# Substitutions in a minibinder against lumazine synthase

The target is 6,7-dimethyl-8-ribityllumazine synthase from Candidatus Peregrinibacteria.

Target sequence: MRTTPPSTDLPNADPAWRIGIVYATYYKEEIAGLVDAATATLREAGVLEANVTLHPAPGSFEVPLIGRALADAKAVDALIGFGIIVQGETKHADLLATESARGIMDVQMRFGLPFAFEILHVHHLDQARERSVGPGSKGREAAYAVLHSLKELQRIRTM

Starting binder sequence: SFEEEYATFFDSLVNFDPSDSDAAKFFVGTLKRISEVDPDFAEEVYNRMSPKSQKVYDELKNQ

Backbone model:
Amino acid sequence: MRTTPPSTDLPNADPAWRIGIVYATYYKEEIAGLVDAATATLREAGVLEANVTLHPAPGSFEVPLIGRALADAKAVDALIGFGIIVQGETKHADLLATESARGIMDVQMRFGLPFAFEILHVHHLDQARERSVGPGSKGREAAYAVLHSLKELQRIRTM
Amino acid sequence: SFEEEYATFFDSLVNFDPSDSDAAKFFVGTLKRISEVDPDFAEEVYNRMSPKSQKVYDELKNQ
Repeated sequence: MRTTPPSTDLPNADPAWRIGIVYATYYKEEIAGLVDAATATLREAGVLEANVTLHPAPGSFEVPLIGRALADAKAVDALIGFGIIVQGETKHADLLATESARGIMDVQMRFGLPFAFEILHVHHLDQARERSVGPGSKGREAAYAVLHSLKELQRIRTM
Repeated sequence: SFEEEYATFFDSLVNFDPSDSDAAKFFVGTLKRISEVDPDFAEEVYNRMSPKSQKVYDELKNQ
């Protein structure tokens, strides 16, 4: 029996943490749902609103490129990436999804900063909507992941 | 729309900055992996690249 799974409690954020949210611009209502849930979660944790910045990318594949530019400029302490890929609407949806995630991971490892992401790969847009808008939004989970990663990195770096 | 996102993806592969070595490694790696599952798509991208980008691709894919 696991006595203490990883906490689902929202950590107390350092209000000075600068979080860049990079979002694909296709499927605007669903993307807005992800962004809204992420920003609300970051505020709940104590991140100052002025320290959360929003950055459009043309599509999911460009999310890592824009994230890299922010990291390279030292503009952020962490990143969150959002995109939606509908299988029946993009000819190579599997490759687009896999390579977008690979690019995000490359940025995270190169710069040593958290880059949480939700690139929702679905067969129908309704499935993405279920995961993006309202209480089931994956935007909260992405913000949660980045906050916990920042907290643990902060602990490690001050050891 | 899916046509626009697909066109955006294709254009990103064609138009990466070949003088940015980190970007070049990422985009060339992506295209190399695509060529293993859809060589016609990868060939179309390659044929539309600038000569400089084609040279960078040729150099990196042989590593």

All structures and binding changes here are computed, not measured, and reflect how a structure prediction model builds and scores each variant's interface.

## The binder's N-terminus and the interface edges

The first variant makes S1T, F2H and D20E in the starting design, our initial incumbent. Binder S1 grazes target Y26 and Y27, F2 rests on target E89 and T90, and D20 forms a salt bridge with target R68. Predicted binding is about the same. H2 lies against target V86 and hydrogen-bonds through its backbone to target Y27, while T1 stays marginal. E20 keeps the negative charge and the salt bridge. None of the three is carried forward.

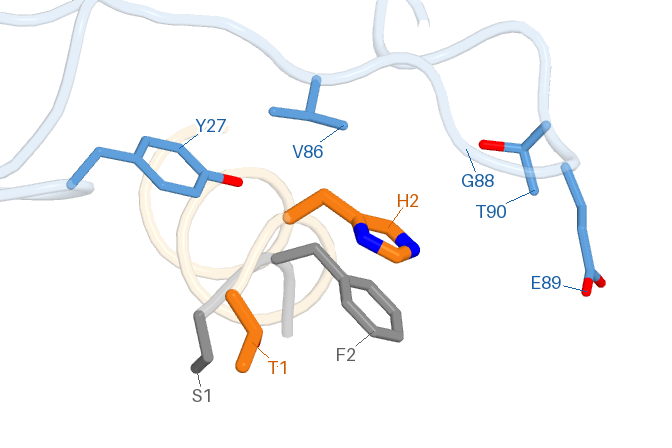
F2H and S1T near target Y27, V86, E89 and T90, with old side chains gray, new ones orange and target residues blue. Only one of the repeated predictions is pictured each time, with dashes for its possible hydrogen bonds; only those that persist from model to model count as bonds in the text.

Next come F2Y, S12N and F26L. Besides F2, these replace two binder residues that touch target F61: S12 in helix 1, which also hydrogen-bonds to target E62, and F26 in helix 2, which also meets target G103. Predicted binding is far weaker. The model cannot place this binder reliably, so no contacts explain the drop.

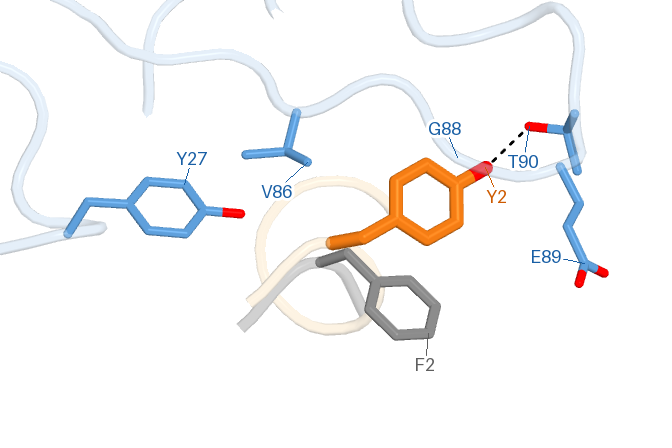
F2Y beside target Y27, V86, E89 and T90.

F2L is paired with D38V, which replaces a binder loop aspartate that touches and hydrogen-bonds to target H92. By the score this is a tie, and the incumbent stays. V38 still touches that histidine, without the bond. L2 makes the same contacts with target Y27 and V86 as H2, suggesting that position 2 does not need phenylalanine.

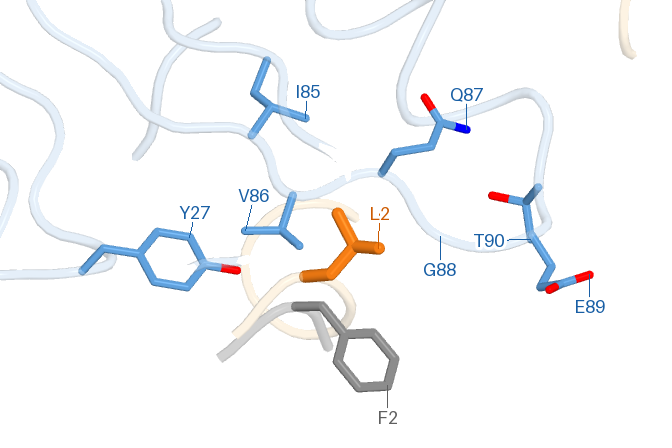
F2L with target Y27 and the stretch from I85 to T90.

## The two helices across target S60, F61 and E99

Another variant combines E5M and V37K. Binder E5 sits among target Y26, G59 and L96 and hydrogen-bonds to the side chain and backbone of target S60; V37, in helix 2, leans on target L95. The variant is inferior by the score. M5 retains only target Y26, and K37 finds no lasting partner. Methionine cannot reproduce glutamate's hydrogen bonds, and lysine's charge suits a leucine surface poorly, so either could be responsible.

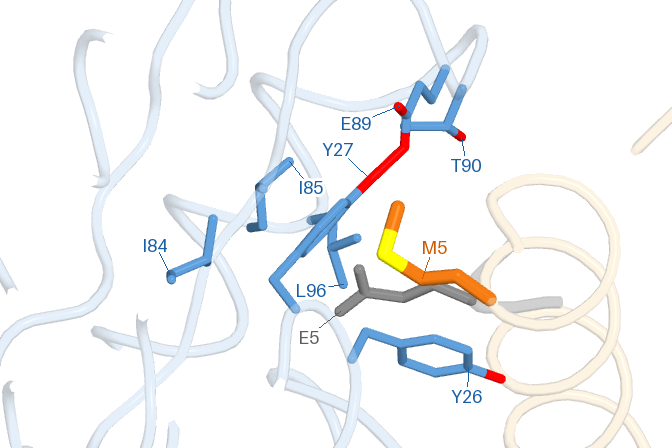
E5M among target Y26, I84, E89 and L96.

F9W and R33I alter both helices. Binder F9 lies on target F61 and L96, while R33 forms a salt bridge with target E99 and sits against the like-charged target R102. Predicted binding weakens. W9 reaches additionally to target H92 and L95, but I33 only brushes the surface and binder S12 loses its packing against target F61. The missing salt bridge or crowding by tryptophan may outweigh the added contact.

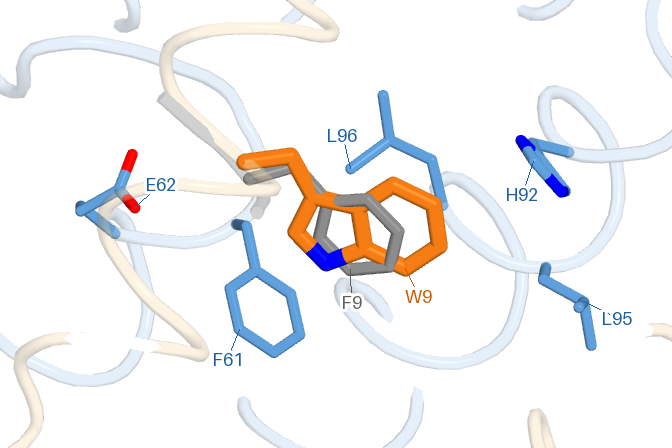
F9W with target F61, H92, L95 and L96.

T8L and F26Y follow. Binder T8 hydrogen-bonds to target Y26 and touches target P58, and binder F26 spans target F61 and G103. The pair scores as inferior. L8 keeps both neighbours but cannot make the side-chain bond, and binder E4 loses its backbone bond to target Y26. The new tyrosine adds target P64 and a bond to the target F61 backbone, gains that may not repay the losses along helix 1.

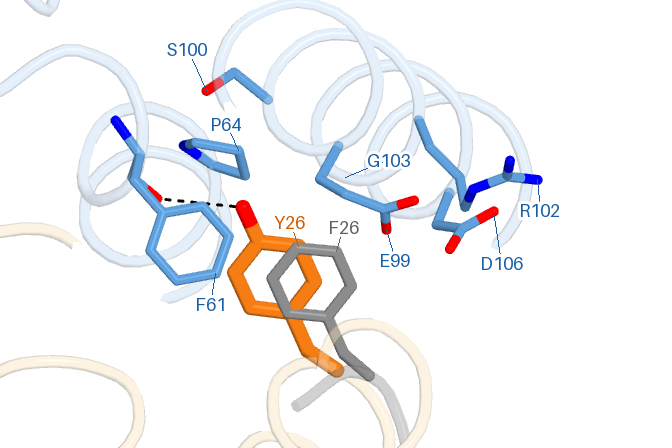
F26Y near target F61, P64 and G103.

F2Y returns with S12I and R33E, replacing the binder's serine at target E62 and its arginine at target E99. The result is far inferior by the score, with no dependable pose. Chemistry offers two guesses: isoleucine lacks serine's hydrogen-bonding hydroxyl, and E33 would put a negative charge beside the target's glutamate.

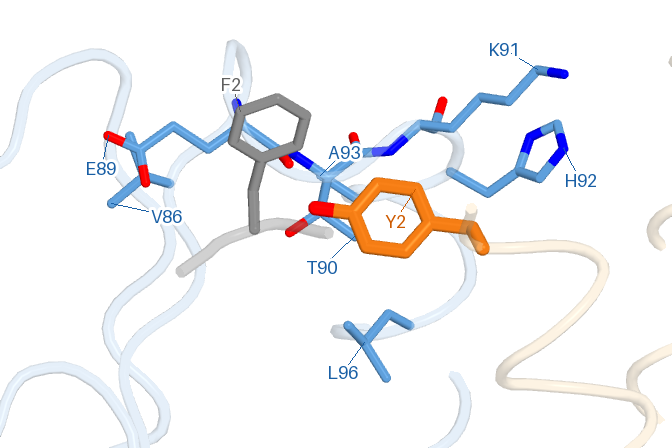
F2Y, superposed on the incumbent's pose, near target V86, E89, T90 and H92.

F2N and T30K change the phenylalanine on the target's loop and a helix 2 threonine that touches target F61 and hydrogen-bonds to target E99. Predicted binding is much weaker, and the binder's placement is uncertain. Lysine may be too long for this site, though F2N could also contribute.

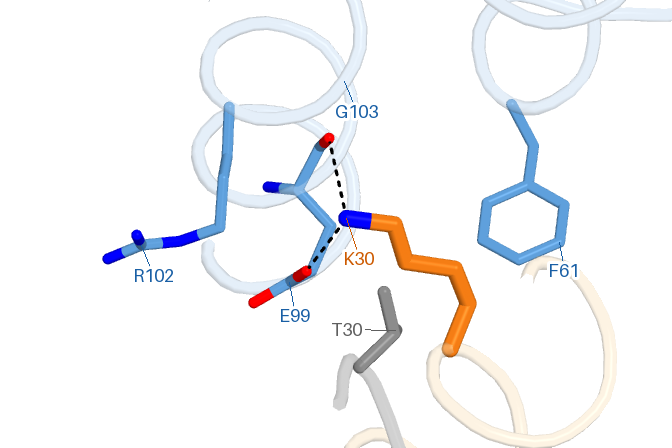
T30K among target F61, E99, R102 and G103.

S1M, D20Y and T30R replace the binder's lightly engaged first residue, its salt-bridge partner for target R68 and that same threonine. By the score the variant is far inferior, and no trustworthy pose emerges. Tyrosine cannot keep the salt bridge, and arginine, like lysine, may overfill position 30.

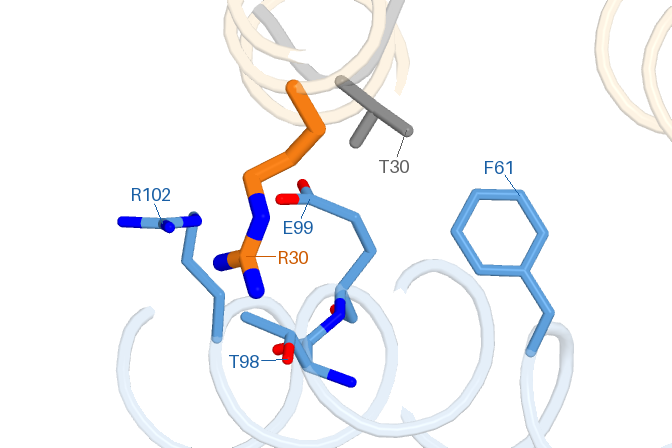
T30R, overlaid on the incumbent's pose, with target F61, T98, E99 and R102.

S1E changes the first residue again, together with L13G, at a helix 1 leucine resting on target F61. Predicted binding is far weaker. There is no reliable pose to inspect, but glycine removes a hydrophobic side chain and tends to loosen helices, which makes it a plausible cause.

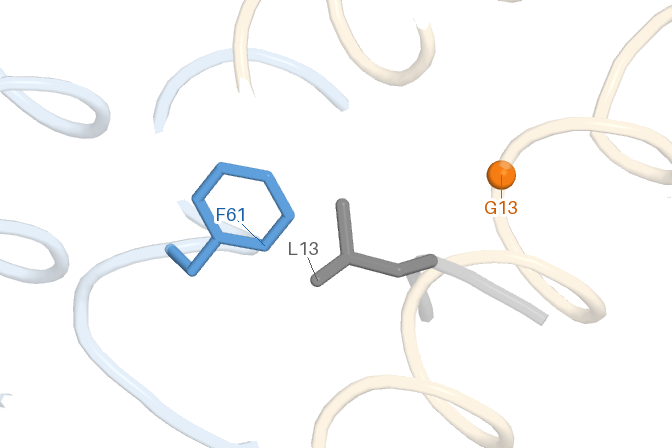
L13G, placed in the incumbent's pose, beside target F61.

## Helix 1 at target Y26 and S60

E4R, E5L and F9Y all fall in helix 1. Binder E4 contacts target Y26, E5 bonds to target S60, and F9 covers target F61 and L96. Predicted binding is essentially unchanged, so the starting design remains the incumbent. R4 keeps the old contacts, L5 gives up target S60, and Y9 adds hydrogen bonds to target T90 and H92. Gains at position 9 may offset losses at position 5.

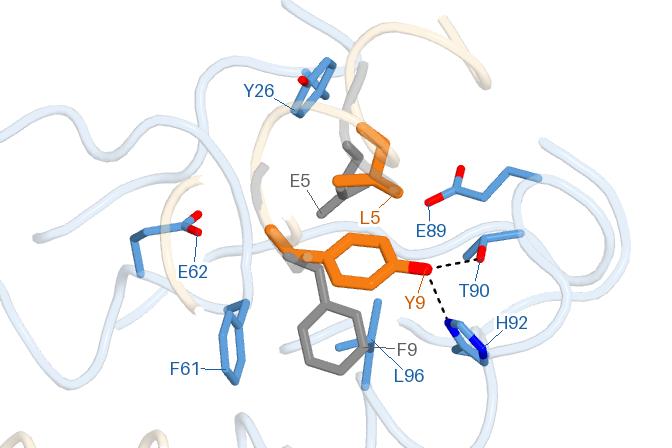
E5L and F9Y with target Y26, F61, T90, H92 and L96.

F2L now joins E5Q, replacing the binder's phenylalanine at target E89 and T90 and its glutamate at target S60. Predicted binding is stronger, and this variant becomes the incumbent. Q5 keeps glutamate's contacts and adds a hydrogen bond to the target I84 backbone. An amide can donate to a backbone carbonyl, which a carboxylate cannot. L2 again meets target Y27 and V86, and binder Y6 gains target A93 and L96. The earlier tie involving F2L points toward glutamine as the cause, although neither substitution is tested alone.

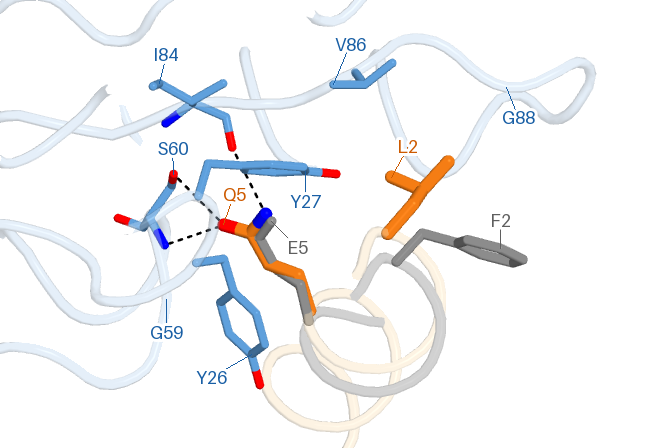
E5Q and F2L among target Y26, Y27, S60, I84 and V86.

On this background, Q5R and T30A replace the glutamine linking target S60 and I84 and the threonine bonded to target E99. The variant proves far inferior by the score. R5 lies against target Y26 and Y27 with none of glutamine's hydrogen bonds, probably because it is too long to fit the same way. A30 keeps its packing but lacks a hydroxyl for target E99.

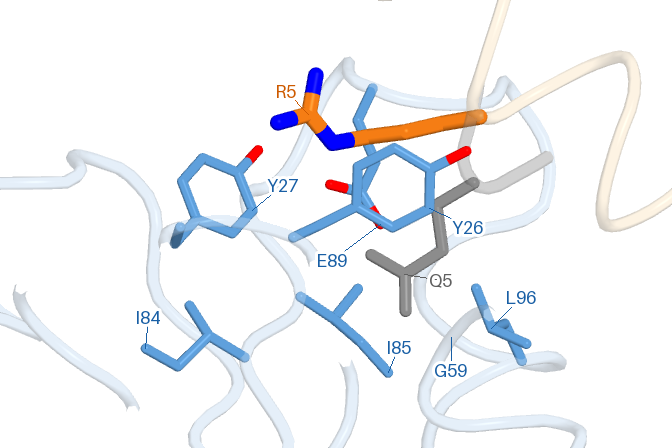
Q5R near target Y26, Y27, G59 and I84.

## Around target H92 and L95

I34V shortens a helix 2 residue lying on target L95, and N47D changes a helix 3 residue with no persistent target contact. This pair is superior by the score and enters the incumbent. V34 still touches target L95, and D47 remains off the interface. Elsewhere, binder L2 trades target V86 for H92 and A93, and binder E3 gains a hydrogen bond to target H92. The local contacts do not explain the improvement; a small resettling of helix 1 might.

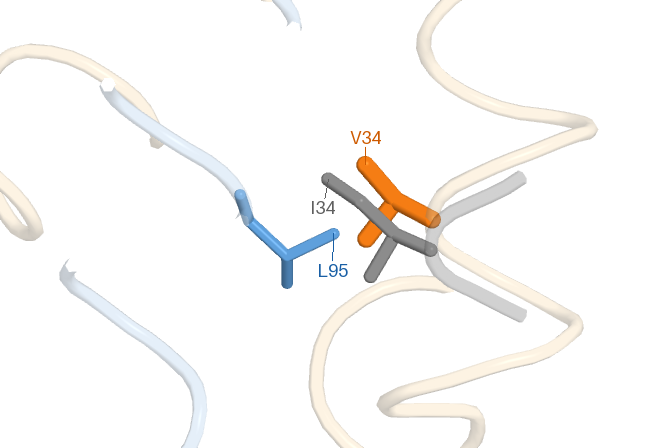
I34V beside target L95.

S1K and D38N replace two binder residues that now only skim the target, at Y26 and Y27 and at H92 respectively. Predicted binding becomes much weaker. K1 remains marginal and N38 hydrogen-bonds to target H92, but binder L2 and E3 lose their new contacts there. One bond gained may come at the expense of the N-terminal arrangement.

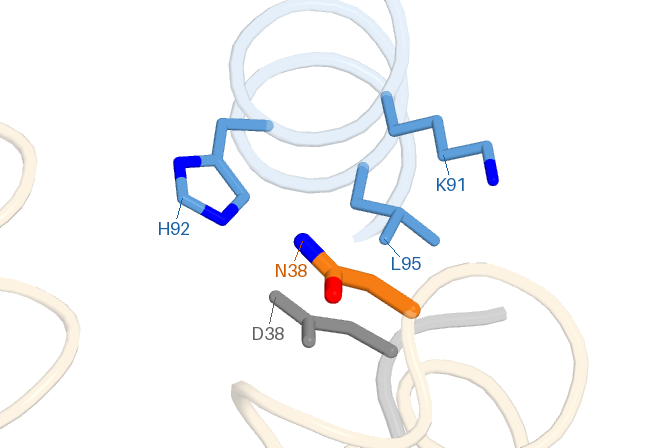
D38N with target K91, H92 and L95.

## Along target P58 to E62

S1G accompanies another Q5R, changing the serine near target Y26 and Y27 and the glutamine bonded to target S60 and I84. The score rates it far inferior. R5 again bonds to target Y27 in place of those partners, and binder L2 and E3 lose target H92. With T30 intact this time, arginine at position 5 looks like the shared liability.

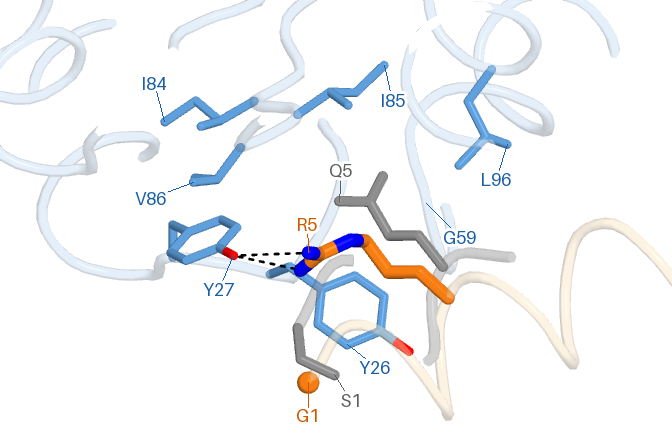
Q5R and S1G near target Y26, Y27, G59 and I84.

Q5L is tried with F26W, whose original ring now touches target F61, R102, G103 and D106. Predicted binding is far weaker. L5 sits on target Y26 and L96 without glutamine's bonds, while W26 gains target P64 but loses R102 and D106. The contacts of binder L2 and E3 with target H92 vanish again. Leucine may cost more here than in the earlier tie because it displaces more hydrogen bonds and has no Y9 to compensate.

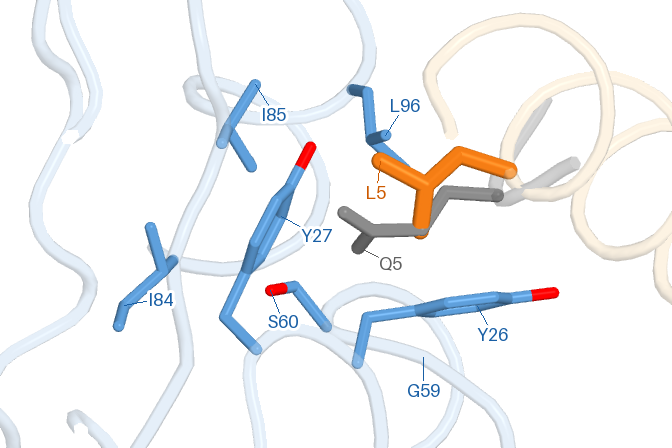
Q5L among target Y26, S60, I84 and L96.

Y6S, S12N and F26Q replace the binder's tyrosine on target H92, L95 and L96, its serine at target F61 and E62, and the same helix 2 phenylalanine. The combination is markedly inferior by the score. N12 preserves serine's contacts, but S6 reaches only target H92 and Q26 hardly meets the surface. Losing two broad aromatic faces is the likeliest explanation.

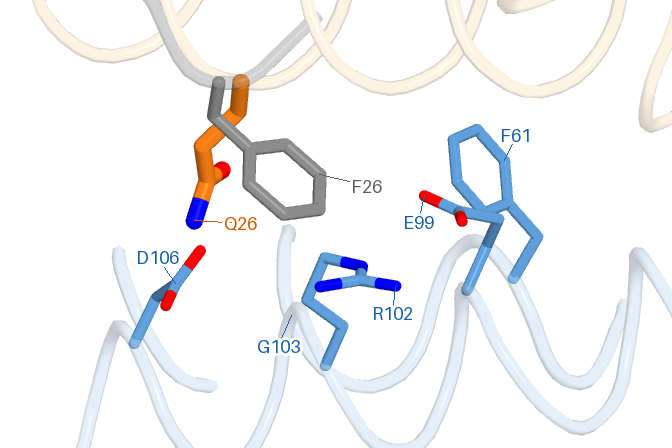
F26Q with target F61, R102, G103 and D106.

T8S, F9M and T30S come together. Binder T8 touches target P58 and now bonds to target E62, F9 lies on target F61 and L96, and T30 meets target F61 and E99. Predicted binding is stronger, and all three enter the incumbent. S8 and S30 shed packing but keep their hydrogen bonds to target E62 and E99. M9 retains both hydrophobic partners, and binder Q5 regains target L96. Smaller or more flexible side chains may let the helices settle more comfortably, though the credit cannot be divided.

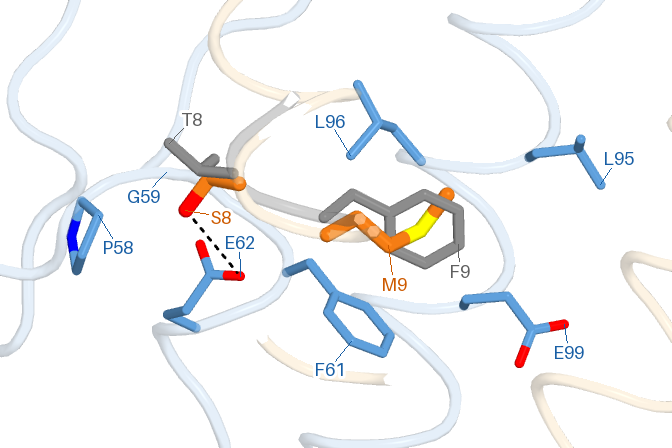
F9M and T8S near target P58, F61, E62 and L96.

## The whole interface

This incumbent is the best design overall, carrying F2L, E5Q, T8S, F9M, T30S, I34V and N47D. Its interface is confidently modelled, and its predicted binding is far stronger than the starting design's.

Final binder sequence: SLEEQYASMFDSLVNFDPSDSDAAKFFVGSLKRVSEVDPDFAEEVYDRMSPKSQKVYDELKNQ

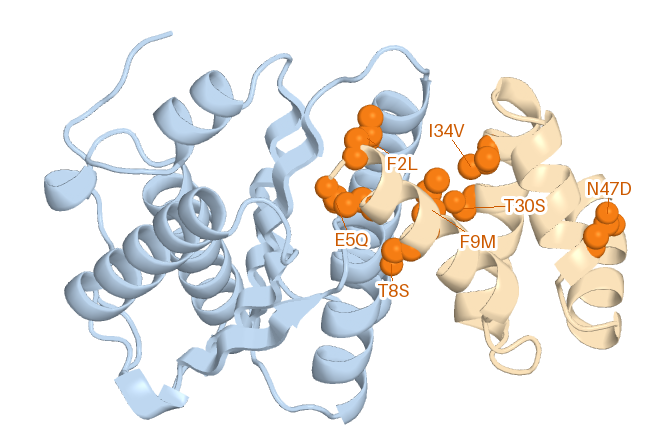
The final complex, with the target pale blue, the binder pale orange and side chains that differ from the start as orange spheres.

The predictions favor a binder that lays two helices over the target's hydrophobic F61, L95 and L96. Binder M9, L13, F26 and F27 surround the phenylalanine, while Y6, V34 and V37 help cover the leucines. The best designs keep aromatic rings at positions 6 and 26.

Around that patch, the predictions favor closely fitted polar groups. Glutamine at binder position 5 links target S60 and I84, and small hydroxyl side chains at 8, 12 and 30 serve target E62 and E99. Binder D20, D22 and R33 pair with target R68, R110 and E99 respectively, and binder L2 and E3 engage target H92.

The choices to avoid, all judged in combination with other substitutions, are arginine at binder position 5, long positive side chains at 30, glycine at 13, and loss of the rings at 6 and 26 or the positive charge at 33. Extra bulk brings no predicted gain in these variants, whereas modest substitutions that preserve hydrogen bonds and hydrophobic cover fare best.